The target was DNA polymerase III subunit gamma/tau from Roseobacter.

Target sequence: MKFSTQEVMAVPIQQAFDLLTEFSELEQAARRRGAQIQRLDALDGPAVGMQWMAVFVHRNRGRRVEVLLTELIAPHVIGVDFTSQGIKGQSRVELLALSPQRTRVMVSLEMRPGTLAARLLLQSLKIAKARLTERYKARVAQYLKELELKAEWQRPGED

Starting nanobody, numbered sequentially like the target: QVQLVESGGGLVQAGGSLRLSCAASGFTEDIITLAWYRQAPGKEREWVAAIYVGFKTERYADSVKGRFTISRDNAKNTVYLQMNSLKPEDTAVYYCNVKALPGLFSFSDYWGQGTQVTVSA

The two are predicted to dock like this:
Amino acid sequence: MKFSTQEVMAVPIQQAFDLLTEFSELEQAARRRGAQIQRLDALDGPAVGMQWMAVFVHRNRGRRVEVLLTELIAPHVIGVDFTSQGIKGQSRVELLALSPQRTRVMVSLEMRPGTLAARLLLQSLKIAKARLTERYKARVAQYLKELELKAEWQRPGED
Amino acid sequence: QVQLVESGGGLVQAGGSLRLSCAASGFTEDIITLAWYRQAPGKEREWVAAIYVGFKTERYADSVKGRFTISRDNAKNTVYLQMNSLKPEDTAVYYCNVKALPGLFSFSDYWGQGTQVTVSA
Repeated sequence: MKFSTQEVMAVPIQQAFDLLTEFSELEQAARRRGAQIQRLDALDGPAVGMQWMAVFVHRNRGRRVEVLLTELIAPHVIGVDFTSQGIKGQSRVELLALSPQRTRVMVSLEMRPGTLAARLLLQSLKIAKARLTERYKARVAQYLKELELKAEWQRPGED
Repeated sequence: QVQLVESGGGLVQAGGSLRLSCAASGFTEDIITLAWYRQAPGKEREWVAAIYVGFKTERYADSVKGRFTISRDNAKNTVYLQMNSLKPEDTAVYYCNVKALPGLFSFSDYWGQGTQVTVSA
């Protein structure tokens, strides 16, 4: 099962990359949205091999997602692998400068079953794929807008 | 109760090999990551290699790719680091690290005491 979307951020590519790799801020954003999230590695700064455990409550059940940073190629690529309850997946963010002040952000998500139960779950989700795709696009667009607004807050000359 | 004991360190000439071992005991939790870190004098501890159990993959720091291999013997509950083509820059104390999940809302992070590796020119 695959999802993809793209957005344009009104920021330079390096600033977009820096915003997307401020992982402590991403952790806090996830916590504000109700996730428990913990770093499982002892690495300093953004680096391949960074690892998180995220826990969400859904339908009164805790759901656990392990996340591993697998690609970090500044300022163009951020890649993660994740696993949850027999589902294995990958998410990739690719950045392309459209101009000095505009960056295209391409985001993809792929999920594959690693167990029979996960296969049945993913097959059942395919029935709602159109709705899931719209939600995915909306969540990505909303988050990138928040980062864009944060970048405006940081513009030189606003002090 | 949980213990990690590293061994296999020592003095070796550049180009030589060592195999580090980490004997793990007392674990009743689900292990999710097995790793080696190292710390040279006056430097920050750096990641060397890891086995990501849930992802069934091994990853290495760029500085050791192709020279070091991490492995696990499940029967002995032991983690290894095979270090080949050693360089003076590999001189450090090497630490075994295990991450486990005893429950939904917590994790345990275990460290060994370290074993010294010294690579002479």

All structures and binding outcomes here were predicted from modeled complexes, not measured.

## Variant 1: Phe105Tyr + Phe107Tyr

In the binder's CDR3, Phe105 lay against target Gln36 and Val55, and Phe107 against target Gln38 and Leu40. The variant performed about the same in silico as the starting sequence, which remained the parent. Both tyrosines kept these partners, suggesting that the added hydroxyls were simply tolerated.

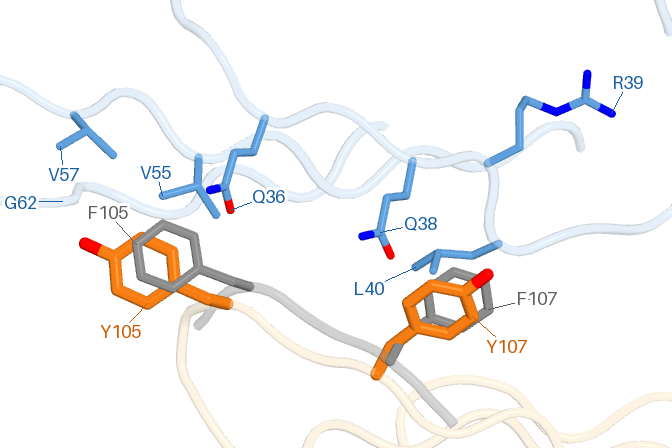
Phe105Tyr + Phe107Tyr near target Gln36, Gln38, Leu40 and Val55, with old side chains gray, new ones orange and target residues blue. These views use one predicted model apiece and draw its polar contacts as dashes; the text follows the consensus of the predictions, so the two can differ.

## Variant 2: Phe55Leu + Lys99Arg

Phe55 in CDR2 covered target Glu66, Val67, Leu68, Asp81, Phe82 and Thr83. Lys99 in CDR3 touched target Leu40 and Asp41 and hydrogen-bonded to the Leu40 backbone. The pair was computed to be strongly unfavorable and was dropped. No reliable binding mode emerged, leaving it unclear whether the lost ring or the bulkier cation was responsible.

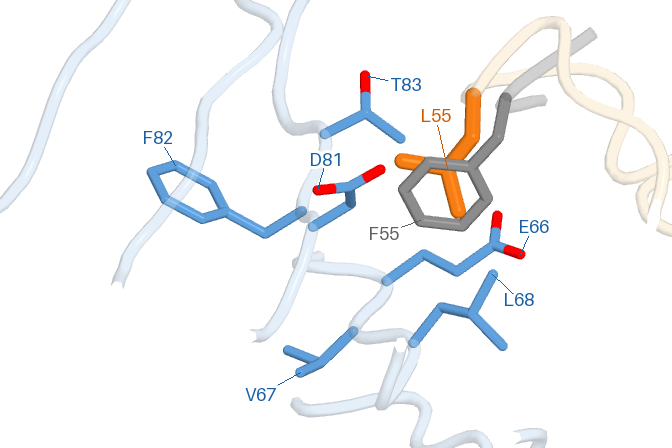
Phe55Leu beside target Glu66, Leu68, Asp81 and Phe82.

## Variant 3: Phe55Leu + Leu101Tyr

Phe55, on the target patch around Leu68 and Phe82, was replaced together with CDR3's Leu101, which contacted target Met53 and Arg64. This variant outperformed the parent sequence in silico and took its place.

Leu55 kept most of the patch and added a backbone hydrogen bond to target Lys88, although some framework and Tyr52 contacts disappeared. Tyr101 rested against target Arg64, a plausible pairing because aromatic rings interact well with arginine. The tolerance of Leu55 here cast suspicion on Lys99Arg in variant 2.

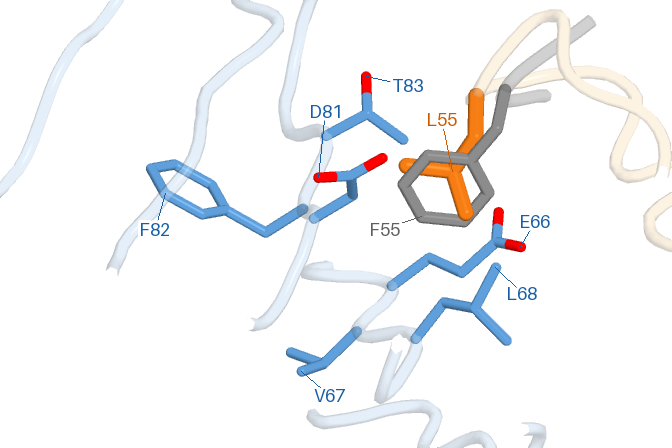
Phe55Leu among target Glu66, Leu68, Phe82 and Thr83.

## Variant 4: Gly103Asp + Phe107Tyr

Gly103 in CDR3 had no consistent partner, while Phe107 met target Gln38 and Leu40. The replacements were computed to be favorable, and both entered the parent sequence.

Asp103 formed a backbone hydrogen bond to target Arg64, neighboring Leu104 gained contacts with target Gly62 and Arg64, and Tyr107 kept the old partners. Aspartate may have steadied the loop or complemented the arginine's charge, though its effect was not isolated.

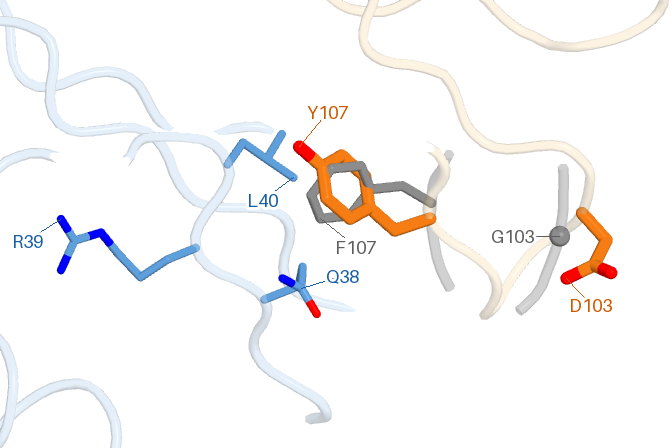
Gly103Asp + Phe107Tyr, with target Gln38, Arg39 and Leu40.

## Variant 5: Ile32Leu + Gly54Leu

Ile32 in CDR1 now sat against target Met53 and Glu66, and Gly54 in CDR2 grazed target Glu66 and Thr83. In silico, the variant underperformed by a wide margin and was discarded. The complex could not be modeled with confidence. Leucine may have been too large for the glycine's space, or a poor match for isoleucine's shape.

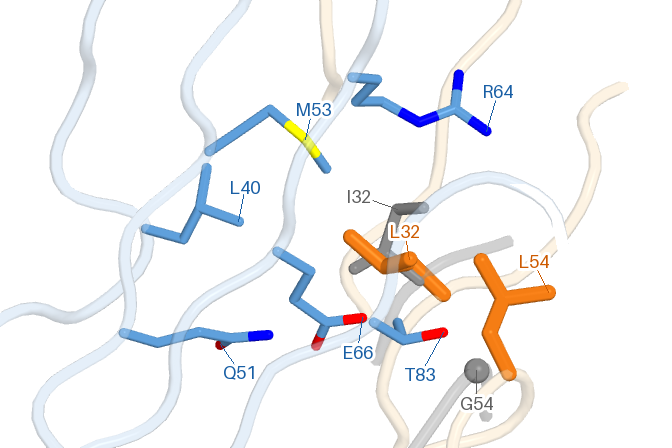
Ile32Leu + Gly54Leu near target Met53, Glu66 and Thr83.

## Variant 6: Lys99Ala + Tyr107Val

Lys99 and Tyr107 both leaned on target Leu40, with the tyrosine also reaching target Gln38. Shortening them was computed to be highly unfavorable, so both stayed. With no dependable pose to inspect, one could only infer that the smaller side chains left Leu40 poorly covered.

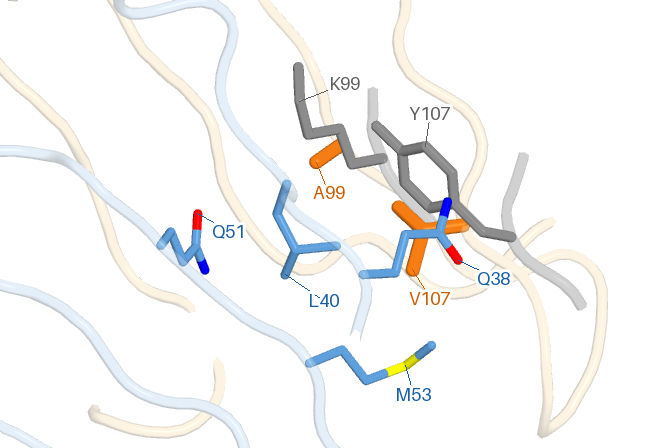
Lys99Ala + Tyr107Val around target Gln38 and Leu40.

## Variant 7: Lys56Asp + Pro102Lys + Phe105Tyr

Lys56 in CDR2 brushed target Lys88, and Pro102 in CDR3 made no lasting contact. Phe105 touched target Gln36, Val55 and Val57, with a backbone hydrogen bond to Gln36. The trio outperformed the parent sequence in silico, and all three were carried forward.

Asp56 only skimmed Lys88, but the charge reversal plausibly relieved repulsion. Lys102 found no partner, and the backbone bond at position 105 moved to target Gln38. Binder Ile32 shifted from target Met53 to Leu40, and Arg59 gained target Thr70, while the Asp30 salt bridge to target Arg64 and the Leu55 bond to Lys88 were lost. No single replacement could be credited.

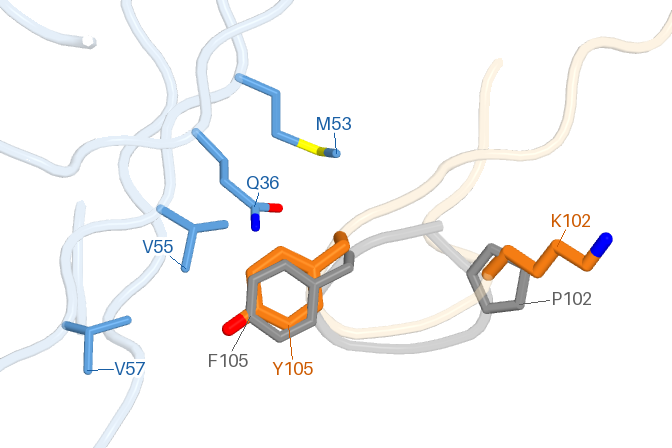
Pro102Lys + Phe105Tyr, with target Gln36, Val55 and Val57.

## Variant 8: Leu55Asn + Asp103Tyr

Leu55 occupied the target patch around Leu68 and Phe82, and Asp103 made its backbone bond to target Arg64. The variant greatly underperformed in silico and was set aside without a credible pose. Polar asparagine probably suited the partly hydrophobic patch poorly, although losing the aspartate could also have mattered.

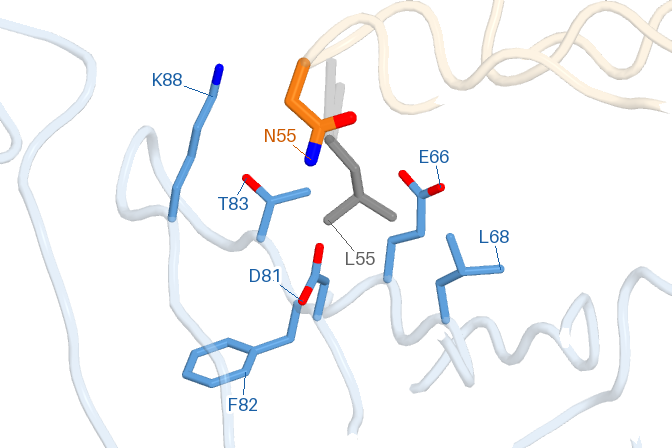
Leu55Asn laid onto the parent's pose, near target Leu68, Phe82 and Thr83.

## Variant 9: Tyr52Trp + Tyr101Ala

Tyr52 in CDR2 nestled against target Gln51 and Leu68, and Tyr101 against target Met53 and Arg64. Computed to be very unfavorable, the replacements were not kept.

Trp52 contacted target Glu66, Val67 and Leu68, while binder Leu55 lost Glu66 and Leu68, as though crowded out by the larger ring. Ala101 scarcely reached Arg64.

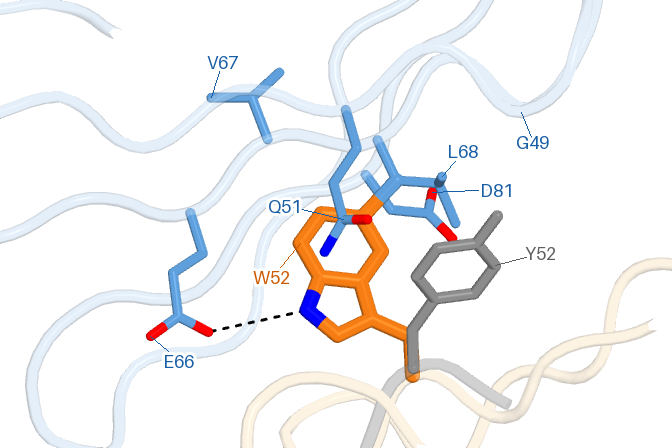
Tyr52Trp near target Gln51, Glu66, Val67 and Leu68.

## Variant 10: Asp103Gly + Tyr105Phe

These reversions concerned Asp103, bonded through its backbone to target Arg64, and Tyr105, which met target Gln36, Gln38 and Val55. The variant underperformed in silico, leaving the parent sequence unchanged.

Both residues kept the same contacts, so these did not explain the loss. Since the hydroxyl at 105 had seemed neutral in variant 1, glycine's flexibility or the missing charge was the likelier cause.

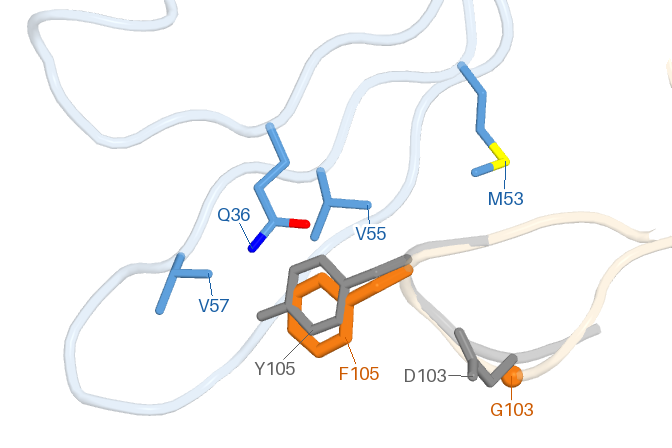
Asp103Gly + Tyr105Phe, with target Gln36, Val55 and Val57.

## Variant 11: Tyr52Asp + Tyr101Ala

Tyr52, against target Gln51 and Leu68, was again replaced alongside Tyr101, against target Met53 and Arg64. The computed effect was severely unfavorable, and the tyrosines were retained.

Asp52 hydrogen-bonded to Gln51 but lost Leu68, and Ala101 again hardly touched Arg64. As in variant 9, binder Ile32 left target Leu40. The shared alanine was a plausible culprit, though neither replacement at 52 was cleared.

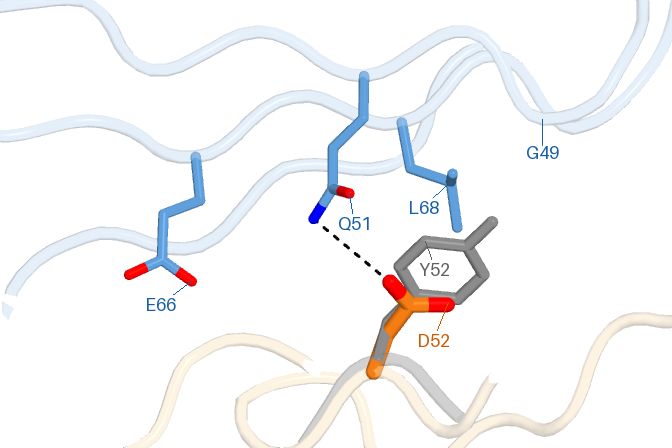
Tyr52Asp near target Gln51 and Leu68.

## Variant 12: Asp56Thr + Tyr105Ala + Tyr107Ile

Asp56 was at the edge of target Lys88, while Tyr105 and Tyr107 spanned target Gln36, Gln38, Leu40 and Val55. Together the replacements were computed to be unfavorable and went no further.

Thr56 hydrogen-bonded to Lys88, and Ile107 held Leu40 while trading Gln38 for target Met53. Ala105 made only faint contacts. The lost aromatic surface probably outweighed the new bond.

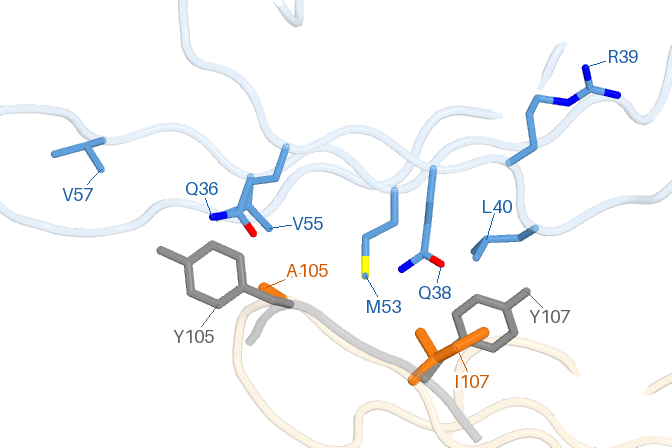
Tyr105Ala + Tyr107Ile over target Gln36, Gln38, Leu40 and Val55.

## Variant 13: Asp56Glu + Tyr107Arg

Asp56 lightly touched target Lys88, and Tyr107 lay on target Gln38 and Leu40. This variant heavily underperformed the parent sequence in silico and was abandoned. Its placement was uncertain, but putting a charge against nonpolar Leu40 seemed more disruptive than lengthening a peripheral acid.

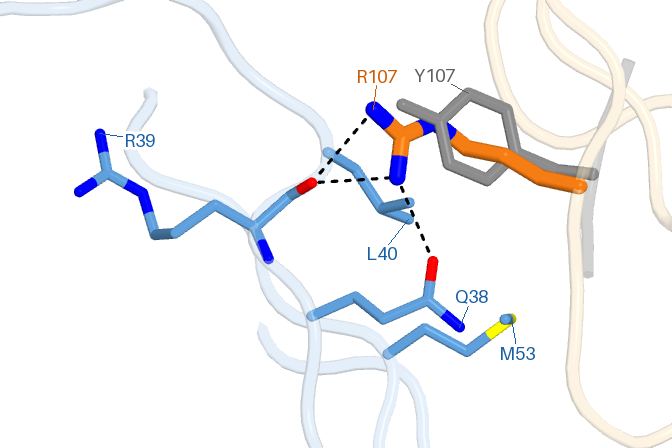
Tyr107Arg beside target Gln38, Arg39 and Leu40.

## Variant 14: Leu104Ser + Tyr105Thr

Leu104 contacted target Val55 and Gly62 and made a backbone bond to target Arg64. Tyr105 also covered Val55, along with target Gln36. The pair proved markedly unfavorable in the computation and was rejected.

Ser104 made only glancing contacts, and Thr105 kept Gln36 and the backbone bond to target Gln38 but lost Val55. Asp103's bond to Arg64 vanished, while Tyr107 gained one to the target Arg39 backbone. Small polar side chains apparently could not bury the valine.

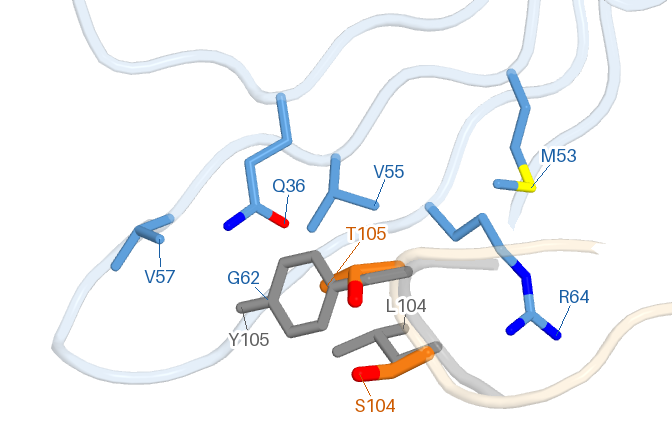
Leu104Ser + Tyr105Thr near target Gln36, Val55, Gly62 and Arg64.

## Variant 15: Lys99Met + Tyr101Leu

Lys99 touched target Leu40 and hydrogen-bonded to its backbone, while Tyr101 contacted target Met53 and Arg64. The variant underperformed badly in silico, and the parent sequence stood.

Met99 still touched Leu40 but lacked an amine for the bond, and Leu101 kept only Arg64. These losses, with Ile32's departure from Leu40, probably outweighed gains elsewhere, including a salt bridge from binder Arg59 to target Asp81.

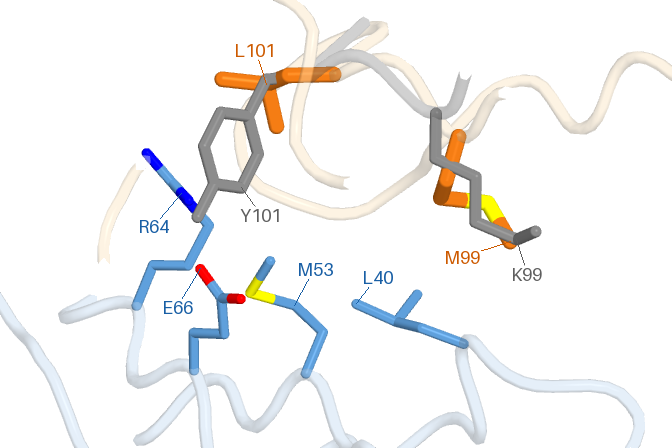
Lys99Met + Tyr101Leu near target Leu40, Met53 and Arg64.

## Variant 16: Tyr101Asp + Asp103Trp + Tyr105Gln

Tyr101 and Asp103 both engaged target Arg64, and Tyr105 covered target Gln36 and Val55. The combination was computed to be deeply unfavorable and was not adopted. No trustworthy complex resulted. Exchanging two contacting rings for polar groups may have been enough, although the bulky tryptophan could have contributed.

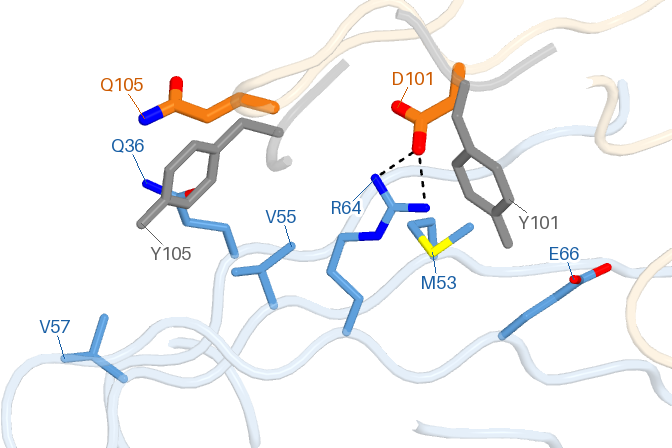
Tyr101Asp + Tyr105Gln near target Gln36, Met53, Val55 and Arg64.

## What the predictions favor

Variant 7 was the best overall, far outperforming the starting nanobody in silico with a confidently modeled interface. It carried Phe55Leu + Lys56Asp + Leu101Tyr + Pro102Lys + Gly103Asp + Phe105Tyr + Phe107Tyr.

Final sequence: QVQLVESGGGLVQAGGSLRLSCAASGFTEDIITLAWYRQAPGKEREWVAAIYVGLDTERYADSVKGRFTISRDNAKNTVYLQMNSLKPEDTAVYYCNVKAYKDLYSYSDYWGQGTQVTVSA

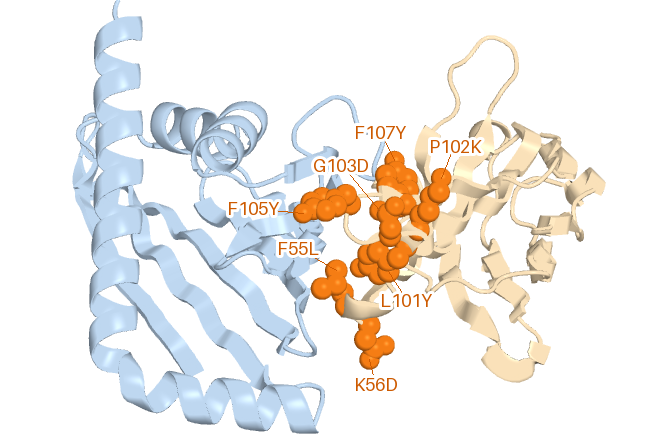
The final complex, with the target pale blue, the binder pale orange and replaced side chains as orange spheres.

Because replacements always came in groups, individual preferences remained inferences. In CDR3, the predictions favored Lys99 bonding to the target Leu40 backbone, Tyr101 against target Met53 and Arg64, and Asp103 beside that arginine. They also favored hydrophobic Leu104 on target Val55, and aromatic rings at 105 and 107 across target Gln36, Gln38, Leu40 and Val55.

In CDR2, the preferred arrangement had Tyr52 against target Gln51 and Leu68, nonpolar Leu55 on the Leu68 and Phe82 patch, and possibly aspartate at 56 near target Lys88. Binder Ile32, Thr33, Trp47 and Arg59 supported the interface at target Leu40, Gln51, Leu43 and Thr70, respectively.

The predictions argued against replacing Lys99, adding bulk at 52, 54 or 103, and putting small or more polar side chains where rings and leucines covered the target. New hydrogen bonds did not appear to compensate for that lost coverage.